Antibody recognition of cytochrome-b5 reductase

The target was cytochrome-b5 reductase from Pentapetalae, possibly a single domain of it: NVPNTPCVFLGCLDPEKFKDFKLVKRTQLSHNVAKFKFALPTPTSVLGLPIGQHISCRGKDSLNEDVVKPYTPTTLDSDVGYFELVIKMYPQGRMSQHFQVMCEGDYLAVKGPK

The starting antibody Fv, numbered sequentially along each chain: VH: QVQLVQSGAEVKKPGSSVKVSCKASGGTTSSFNISWVRQAPGQGLEWMGWILSYDGKPNYAQKFQGRVIITADESSNTAYMELNSLKSEDTAVYYCAKRSYISSDDDSGGPVYVFAIWGQGTMVTVSS VL: DIVLTQTPLSLPVSLGDQASISCRSSQSRLNSKASNNLHWYLQKPGQSPKLLIYKVSNRASGVPDRFSGSGSGTDFTLKISRVEAEDLGVYFCSQALILQPSTFGAGTKLELK

Co-folded model of the target and the binder:
């Protein structure tokens, strides 16, 4: 479930498959905004996301239905070893419901770039 | 490795309250999702409620609404469960359990969360 | 709320027997993937529950291959192909949603005849 060796050279993403990335730090910025830092497989790995493109994230909503939604990290490939998402979470957002309950040590399924 | 260590056994009189602590240590200890589950002698598991450490907003099982207070102290990585107006039928072992992510090969489902990490349990005896 | 009904509540066996435990969920439309959220725990005497099977059929780390899970919709089964002494205890099925109450079955005690 973890990123594989190609991440070091070609980026960690796969446009055809979701890969899991571990949440290593969650920082609450306000009551409904948090920063989520995800580790890449090595300290020198890059995500492989060109400027202007996004990743697709998969989670579950409050009814346990799968949801996929696009996000753009706030970090760049020059930020090696990790990527970060800043997420505003609102009660009616299906993917927001998933992020609301993520704790450090949990994984996020990510596909891209797109 | 994350461990959950609970406070020690308690003996209480009917009508009183008990507050059980559950401290998370090791691994990723700065945030957590803790559920409380009790088990009366010879009985099954009964889910009581849960809390996210960074949210502070508990969710309670309907049966315990109004009698249970679940809180979290993120700075000490500790969750608490307080049960008020104790009765003899509240005699049970009280467990805390951490929700854990389990991934599998890409099948038709997204992530699943299970109770993979449990505290050792806290026996609460309610007797006159 | 979801009710999980386990049968039997007590299952006496001899070592080496096959064993089968059923779990039925009261709510067929919990979600399109209700079977993904059905898990099994084993509680040995004097111990906390321990995850055995997750997502219906996936064995947790360290769980021997004599344990298997199956099912779909509202009906789920845990099987043990050859019961060993270390398998004795109480088996619980469970469903846990990310934002909803968690539910446990009443348990099935696997015990020697």
């Amino acid at each position: 479930n973890v990123p594989n060796t190609p991440c070091v050279f070609l980026g960690c993403l796969d446009p055809e498959k979701f890969k899991d990335f571990k949440l290593v730090k969650r920082t609450q910025l306000s009551h409904n905004v948090a920063k989520f830092k995800f580790a890449l497989p090595t300290p020198t790995s890059v995500l492989g996301l060109p400027i202007g493109q996004h990743i697709s994230c998969r989670g579950k909503d409050s009814l346990n239905e799968d949801v996929v939604k696009p996000y753009t990290p706030t970090t760049l490939d020059s930020d090696v070893g990790y990527f970060e998402l800043v997420i505003k979470m609102y009660p009616q957002g299906r993917m927001s419901q998933h992020f609301q309950v993520m704790c450090e040590g949990d994984y996020l399924a990510v596909k891209g770039p797109k | 490795q994350v461990q959950l260590v609970q406070s020690g056994a308690e003996v209480k009189k009917p009508g009183s309250s008990v507050k059980v602590s559950c401290k998370a240590s090791g691994g990723t200890t700065s945030s957590f999702n803790i559920s409380w589950v009790r088990q009366a002698p010879g009985q099954g598991l009964e889910w009581m409620g849960w809390i996210l450490s960074y949210d502070g907003k508990p969710n309670y099982a309907q049966k315990f609404q109004g009698r249970v207070i679940i809180t979290a102290d993120e700075s000490s990585n500790t969750a608490y469960m307080e049960l008020n107006s104790l009765k003899s039928e509240d005699t049970a072992v009280y467990y805390c359990a951490k929700r854990s992510y389990i991934s599998s090969d890409d099948d038709s489902g997204g992530p699943v969360y299970v109770f993979a990490i449990w505290g050792q349990g806290t026996m609460v005896t309610v007797s006159s | 709320d979801i009710v999980l009904t386990q049968t039997p509540l007590s299952l006496p066996v001899s070592l080496g027997d096959q064993a089968s435990i059923s779990c039925r969920s009261s709510q067929s439309r919990l979600n399109s993937k209700a079977s993904n959220n059905l898990h099994w725990y084993l509680q040995k005497p004097g111990q906390s529950p321990k995850l055995l099977i997750y997502k219906v059929s996936n064995r947790a780390s360290g769980v021997p291959d004599r344990f298997s899970g199956s099912g779909s919709g509202t009906d789920f089964t845990l099987k043990i192909s050859r019961v060993e002494a270390e398998d004795l205890g109480v088996y619980f099925c469970s469903q846990a949603l990310i934002l909803q109450p968690s539910t446990f079955g009443a348990g099935t005690k696997l015990e020697l005849k």

All structures and binding effects described here, however credible, were computed rather than measured.

Step 1. The replacement of T by D at heavy position 28 was predicted to be harmless but no gain, so the starting design remained the incumbent. Heavy T28 had no stable contact with the target, and the aspartate brought a negative charge near target E104. Light N31 gained a hydrogen bond to target E65, while heavy Y54 lost contact with target Q28 and the backbone of M102. Any repulsion was apparently mild or offset.

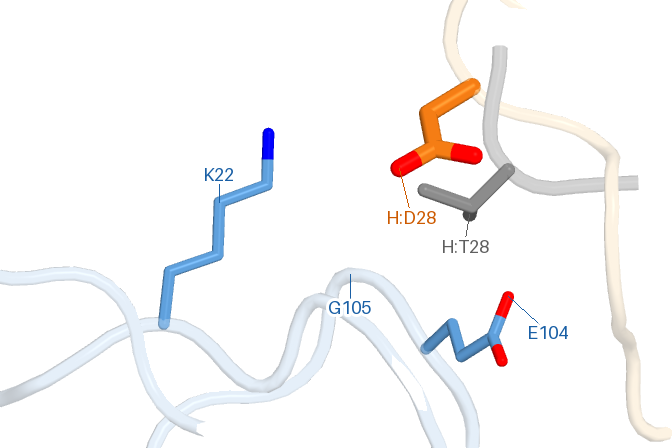
T to D at heavy position 28 near target K22, E104 and G105, with the old side chain gray, the new one orange and target residues blue. Throughout, dashed lines are the polar contacts of just the one model drawn; a bond that most other predictions lack is treated as absent in the text.

Step 2. Y to D at heavy position 54, S to T at heavy 103 and L to N at light 30 were together strongly disfavored by the calculation, and were discarded. Heavy Y54, in CDR-H2, had rested against target R26 and Q28 and hydrogen-bonded to R26 and the backbone of Q100 and M102. Heavy S103 had bonded to target D20, and light L30 had only grazed target L63. The variant could not be placed reliably on the target. Losing the broad aromatic ring was a plausible cause, although the three replacements were not separated.

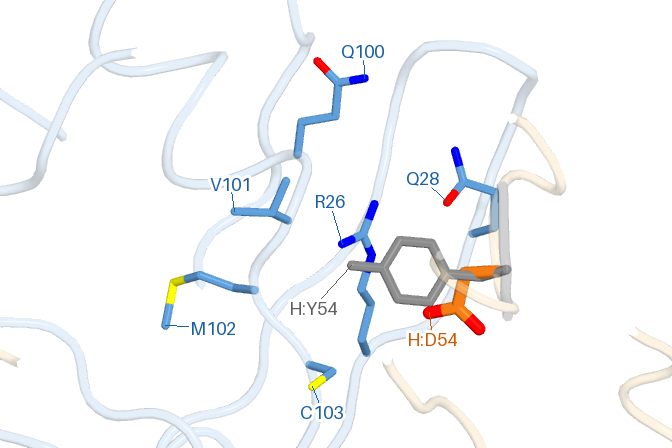
Y to D at heavy position 54, with target R26, Q28, Q100, V101, M102 and C103.

Step 3. G to P at heavy position 110, in CDR-H3, was predicted to be very harmful and was dropped. The glycine backbone had hydrogen-bonded to target D66; with proline, no trustworthy binding arrangement emerged. Proline lacks an amide hydrogen and restricts the backbone, and either property may have disrupted the loop.

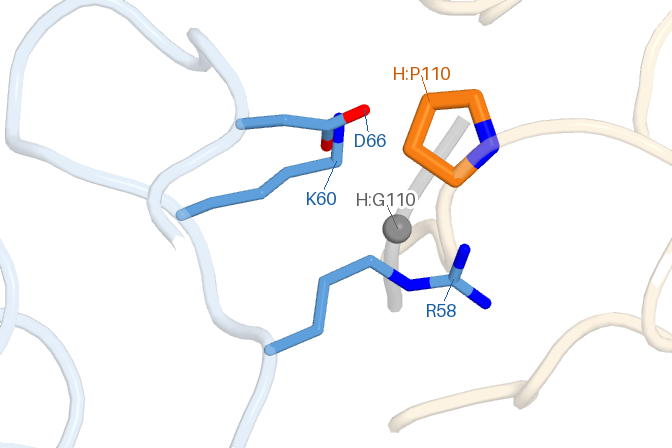
G to P at heavy position 110, with target R58, K60 and D66.

Step 4. Three heavy replacements, Y to R at position 101, D to R at 106 and Y to H at 113, were jointly neutral in the calculation, and the incumbent stood. Heavy R101 formed a salt bridge with target D106, but gave up the tyrosine's hydrogen bond to target D20 and its contact with Y107. Heavy H113 met target V101 instead of H98 and D106. Heavy position 106 lost its faint contact with target R58. Elsewhere, light-chain contacts appeared while heavy S31, L52 and Y54 each lost an interaction, so gains and losses may have cancelled.

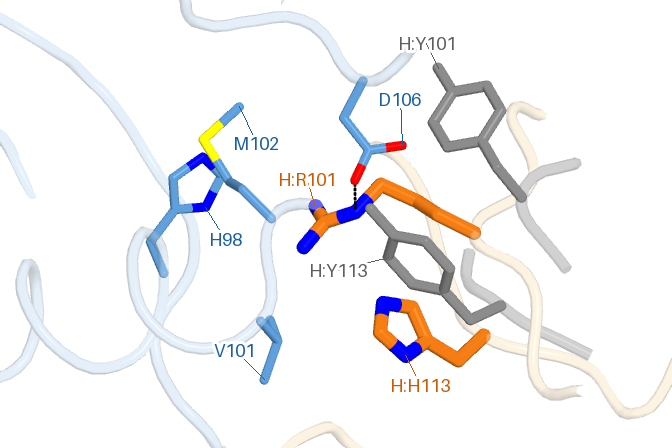
Y to R at heavy position 101 and Y to H at heavy 113, the old binder overlaid on the new pose, with target H98, V101, M102 and D106.

Step 5. Y to Q at heavy position 101, made alone, was favored by the calculation and gave a new incumbent. The glutamine kept the contact with target D106 and exchanged the hydrogen bond to target D20 for one to the backbone of Y107. Heavy S103 now lay against target Y107 and heavy Y113 bonded to target D106, although heavy S31 and Y54 lost hydrogen bonds. A slimmer, neutral amide probably suited the exposed backbone of this strand and let its CDR-H3 neighbors settle closer.

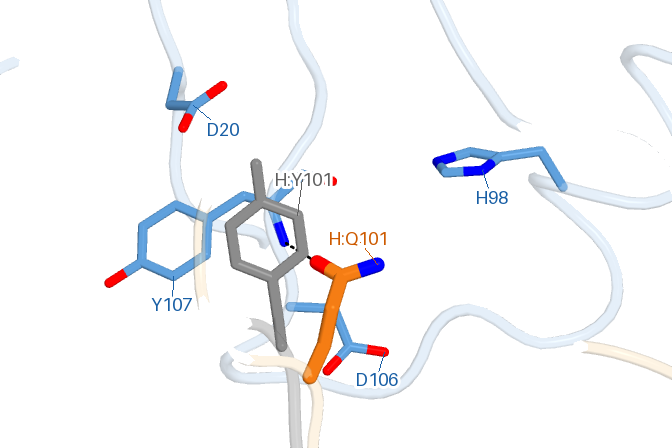
Y to Q at heavy position 101, with target D20, H98, D106 and Y107.

Step 6. N to M at heavy position 33, S to P at heavy 108 and P to H at heavy 111 were predicted to be helpful as a set, and all were carried forward. In the incumbent, neither heavy S108 nor P111 held a lasting contact. Heavy P108 now nestled against target F18 and K19, its backbone hydrogen-bonded to target R58. Heavy H111 bonded to target D20 and lay against Y107, whereas heavy M33, like the asparagine before it, scarcely reached the target. Heavy S31 and Y54 recovered their hydrogen bonds, though other contacts lapsed, including that of heavy W50 with target V101. Moving the proline may have reshaped CDR-H3 to fit the target's strands, but no single replacement could be credited.

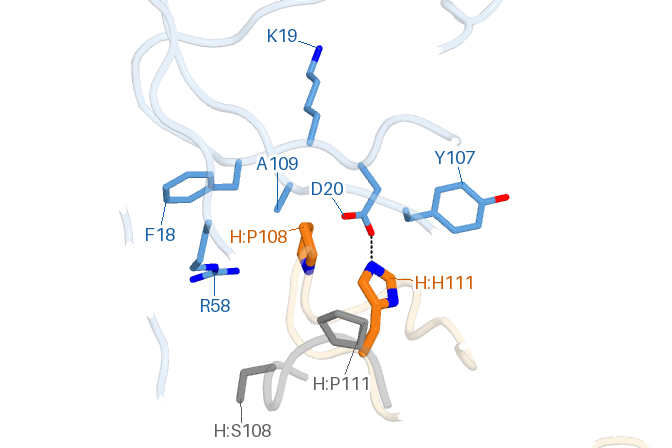
P to H at heavy position 111 and S to P at heavy 108, with target F18, K19, D20, R58, Y107 and A109.

Step 7. The calculation favored S to R at heavy position 103, and this variant became the incumbent. The serine had only brushed target Y107. Arginine lay along Y107 and formed a salt bridge with target D20, while heavy R99 gained contacts with target V101 and a salt bridge to D106. Heavy G109 lost a backbone bond to target D20, and heavy H111 left Y107. A long, positively charged side chain appeared well matched to an aromatic ring beside a carboxylate.

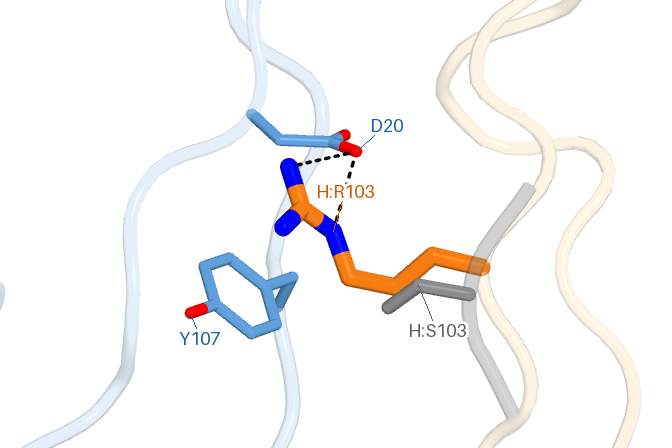
S to R at heavy position 103, with target D20 and Y107.

Step 8. T to S at heavy position 29, in CDR-H1, made no appreciable predicted difference and was not adopted. Serine preserved the contact with target E104 and added a hydrogen bond to its backbone. Heavy H111 returned to target Y107, and light I98 left target Q97. The added bond may have been worth little, since such bonds must compete with water.

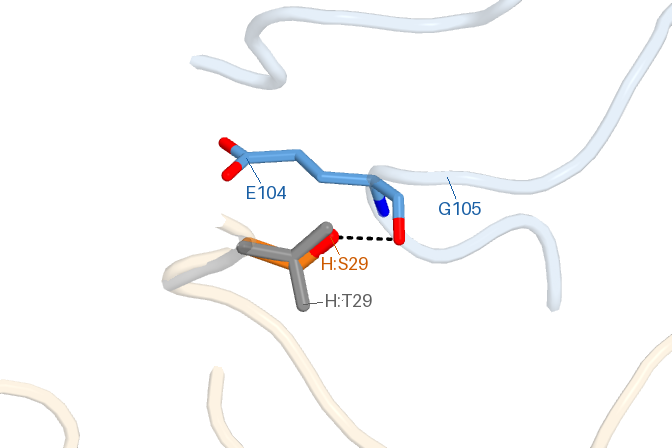
T to S at heavy position 29, with target E104 and G105.

Step 9. Y to F at heavy position 54, I to L at heavy 102 and G to D at heavy 110 were predicted to be harmless together, without displacing the incumbent. Heavy F54 still rested against target R26 and Q28 but lacked the tyrosine's hydrogen bonds. Neither residue at heavy 102 engaged the target consistently. Heavy D110 formed a salt bridge with target K60, which the glycine had merely skimmed. The ring at heavy 54 thus seemed more important than its hydroxyl, unless the salt bridge masked a loss. Glycine was not essential at heavy 110 in this background, suggesting that the earlier difficulty lay with proline.

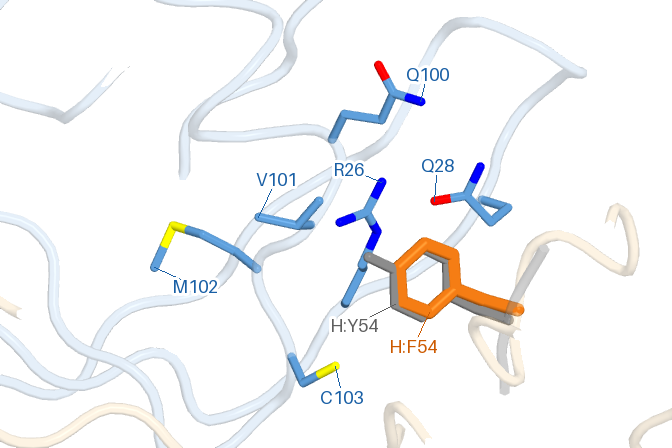
Y to F at heavy position 54, with target R26, Q28, Q100, V101, M102 and C103.

Step 10. M to F at heavy position 33, R to W at heavy 99 and K to H at light 33 were disfavored by the calculation, and the incumbent was retained. Heavy R99 had bridged to target D106 and contacted V101, including a hydrogen bond to its backbone; tryptophan made no persistent contact. Light H33 hydrogen-bonded to target E65 in place of the lysine's salt bridge with D66. Heavy F33 gained a contact with target V101. Removing positive charges from an acidic surface was a likely cost, although the contribution of each replacement remained unknown.

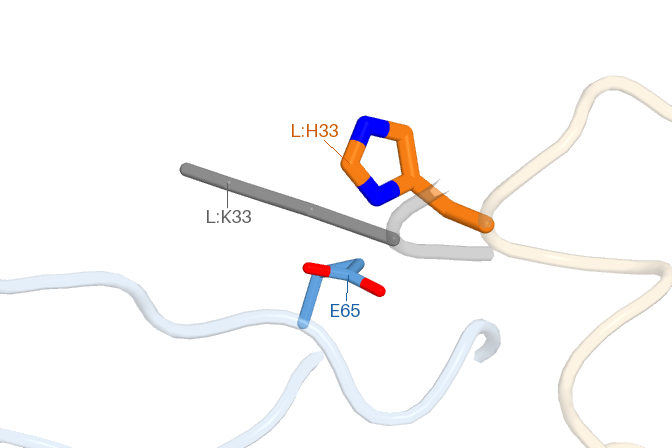
K to H at light position 33, the old binder overlaid on the new pose, with target E65.

Step 11. For T to K at heavy position 29, the predicted effect was negligible, and threonine stayed. Despite its complementary charge, the lysine hardly reached target E104, against which threonine had rested, and heavy S30 lost its hydrogen bonds to that glutamate. The contacts did not explain why these losses cost so little.

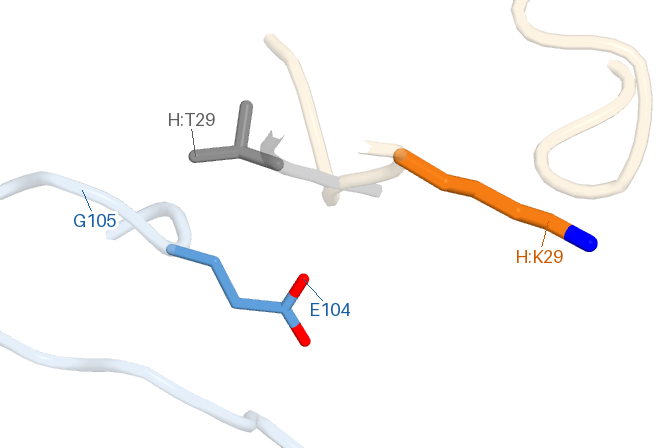
T to K at heavy position 29, with target E104 and G105.

Step 12. H to I at heavy position 111 was neither favored nor disfavored by the calculation, leaving histidine in place. Isoleucine gave up the hydrogen bond to target D20 and leaned against target K60 instead, while heavy Y113 lost its hold on target D106. The histidine's bond therefore appeared dispensable, perhaps because heavy R103 already paired with that aspartate.

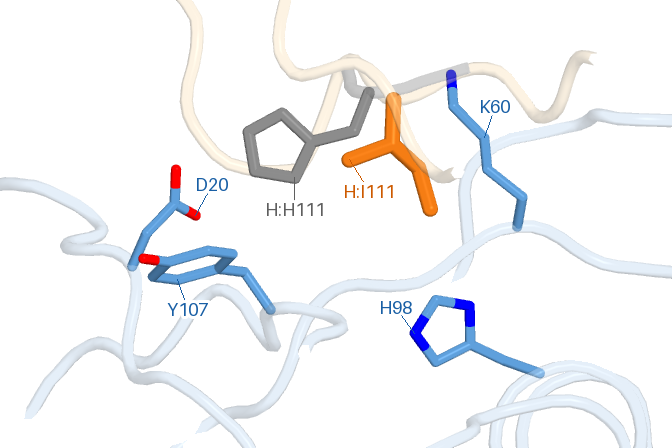
H to I at heavy position 111, with target D20, K60, H98 and Y107.

Step 13. A to S at light position 34, in CDR-L1, was predicted to be inconsequential and was not kept. Both small side chains only grazed target L63 and N64, and the added hydroxyl found no partner on the target.

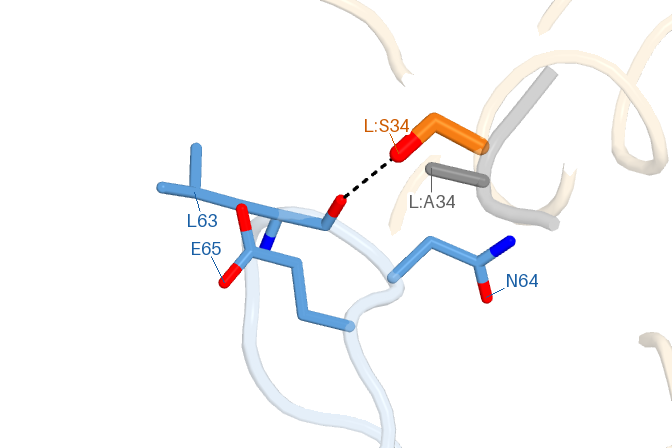
A to S at light position 34, with target L63, N64 and E65.

Step 14. A to Q at light position 34 was predicted to be harmless, and the incumbent was unchanged. The longer side chain reached target L63 and hydrogen-bonded to its backbone, while light I98 lost contact with target Q97. This position at the edge of the interface seemed to accept different side chains with little return.

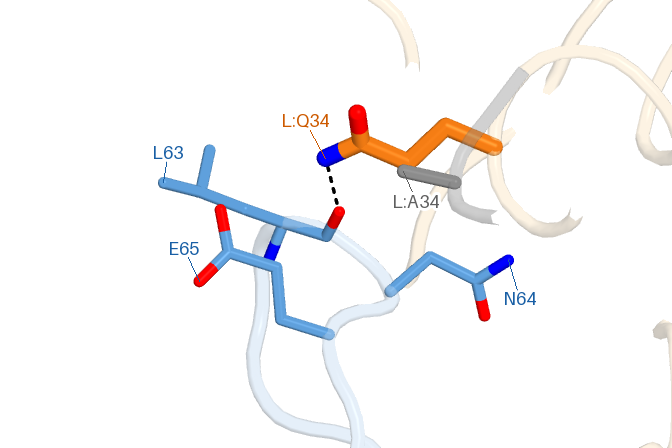
A to Q at light position 34, with target L63, N64 and E65.

The best design overall was that of step 7, predicted to be far better than the start, with a confidently modelled interface. It carried heavy M33, Q101, R103, P108 and H111, and an unchanged light chain: VH: QVQLVQSGAEVKKPGSSVKVSCKASGGTTSSFMISWVRQAPGQGLEWMGWILSYDGKPNYAQKFQGRVIITADESSNTAYMELNSLKSEDTAVYYCAKRSQIRSDDDPGGHVYVFAIWGQGTMVTVSS VL: DIVLTQTPLSLPVSLGDQASISCRSSQSRLNSKASNNLHWYLQKPGQSPKLLIYKVSNRASGVPDRFSGSGSGTDFTLKISRVEAEDLGVYFCSQALILQPSTFGAGTKLELK

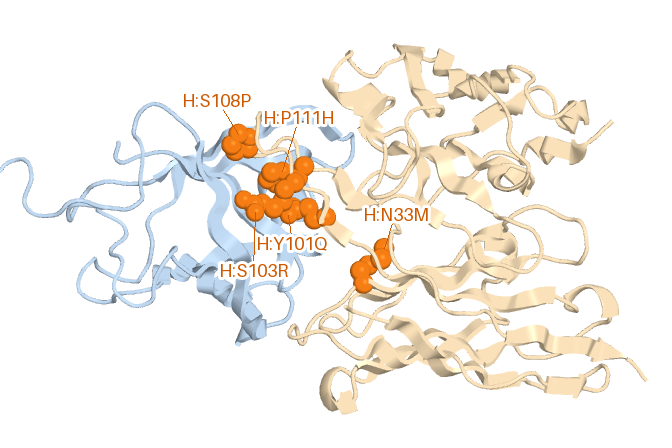
The whole final complex, with the target pale blue, the binder pale orange and side chains differing from the start as orange spheres.

The predictions favored a binder whose CDR-H3 complemented the surface around target D20, D106 and Y107. The clearest preferences were glutamine at heavy 101, bonding to the target backbone, and arginine at heavy 103, pairing charge with contact along the aromatic ring. Proline at heavy 108, against target F18, belonged to a favored set. Less direct evidence supported an aromatic ring at heavy 54 against target R26 and Q28, and positive side chains at heavy 99 and light 33 facing target D106 and D66. Heavy L52 and light I98 and L99 supplied nonpolar cover for target V101, though they were never varied.

The predictions argued against proline at heavy 110, and against combinations that put aspartate at heavy 54 or removed the positive charges at heavy 99 and light 33. Heavy 28, 29 and 111 and light 34 tolerated the replacements tried, and added hydrogen bonds at heavy 29 and light 34 brought no predicted gain.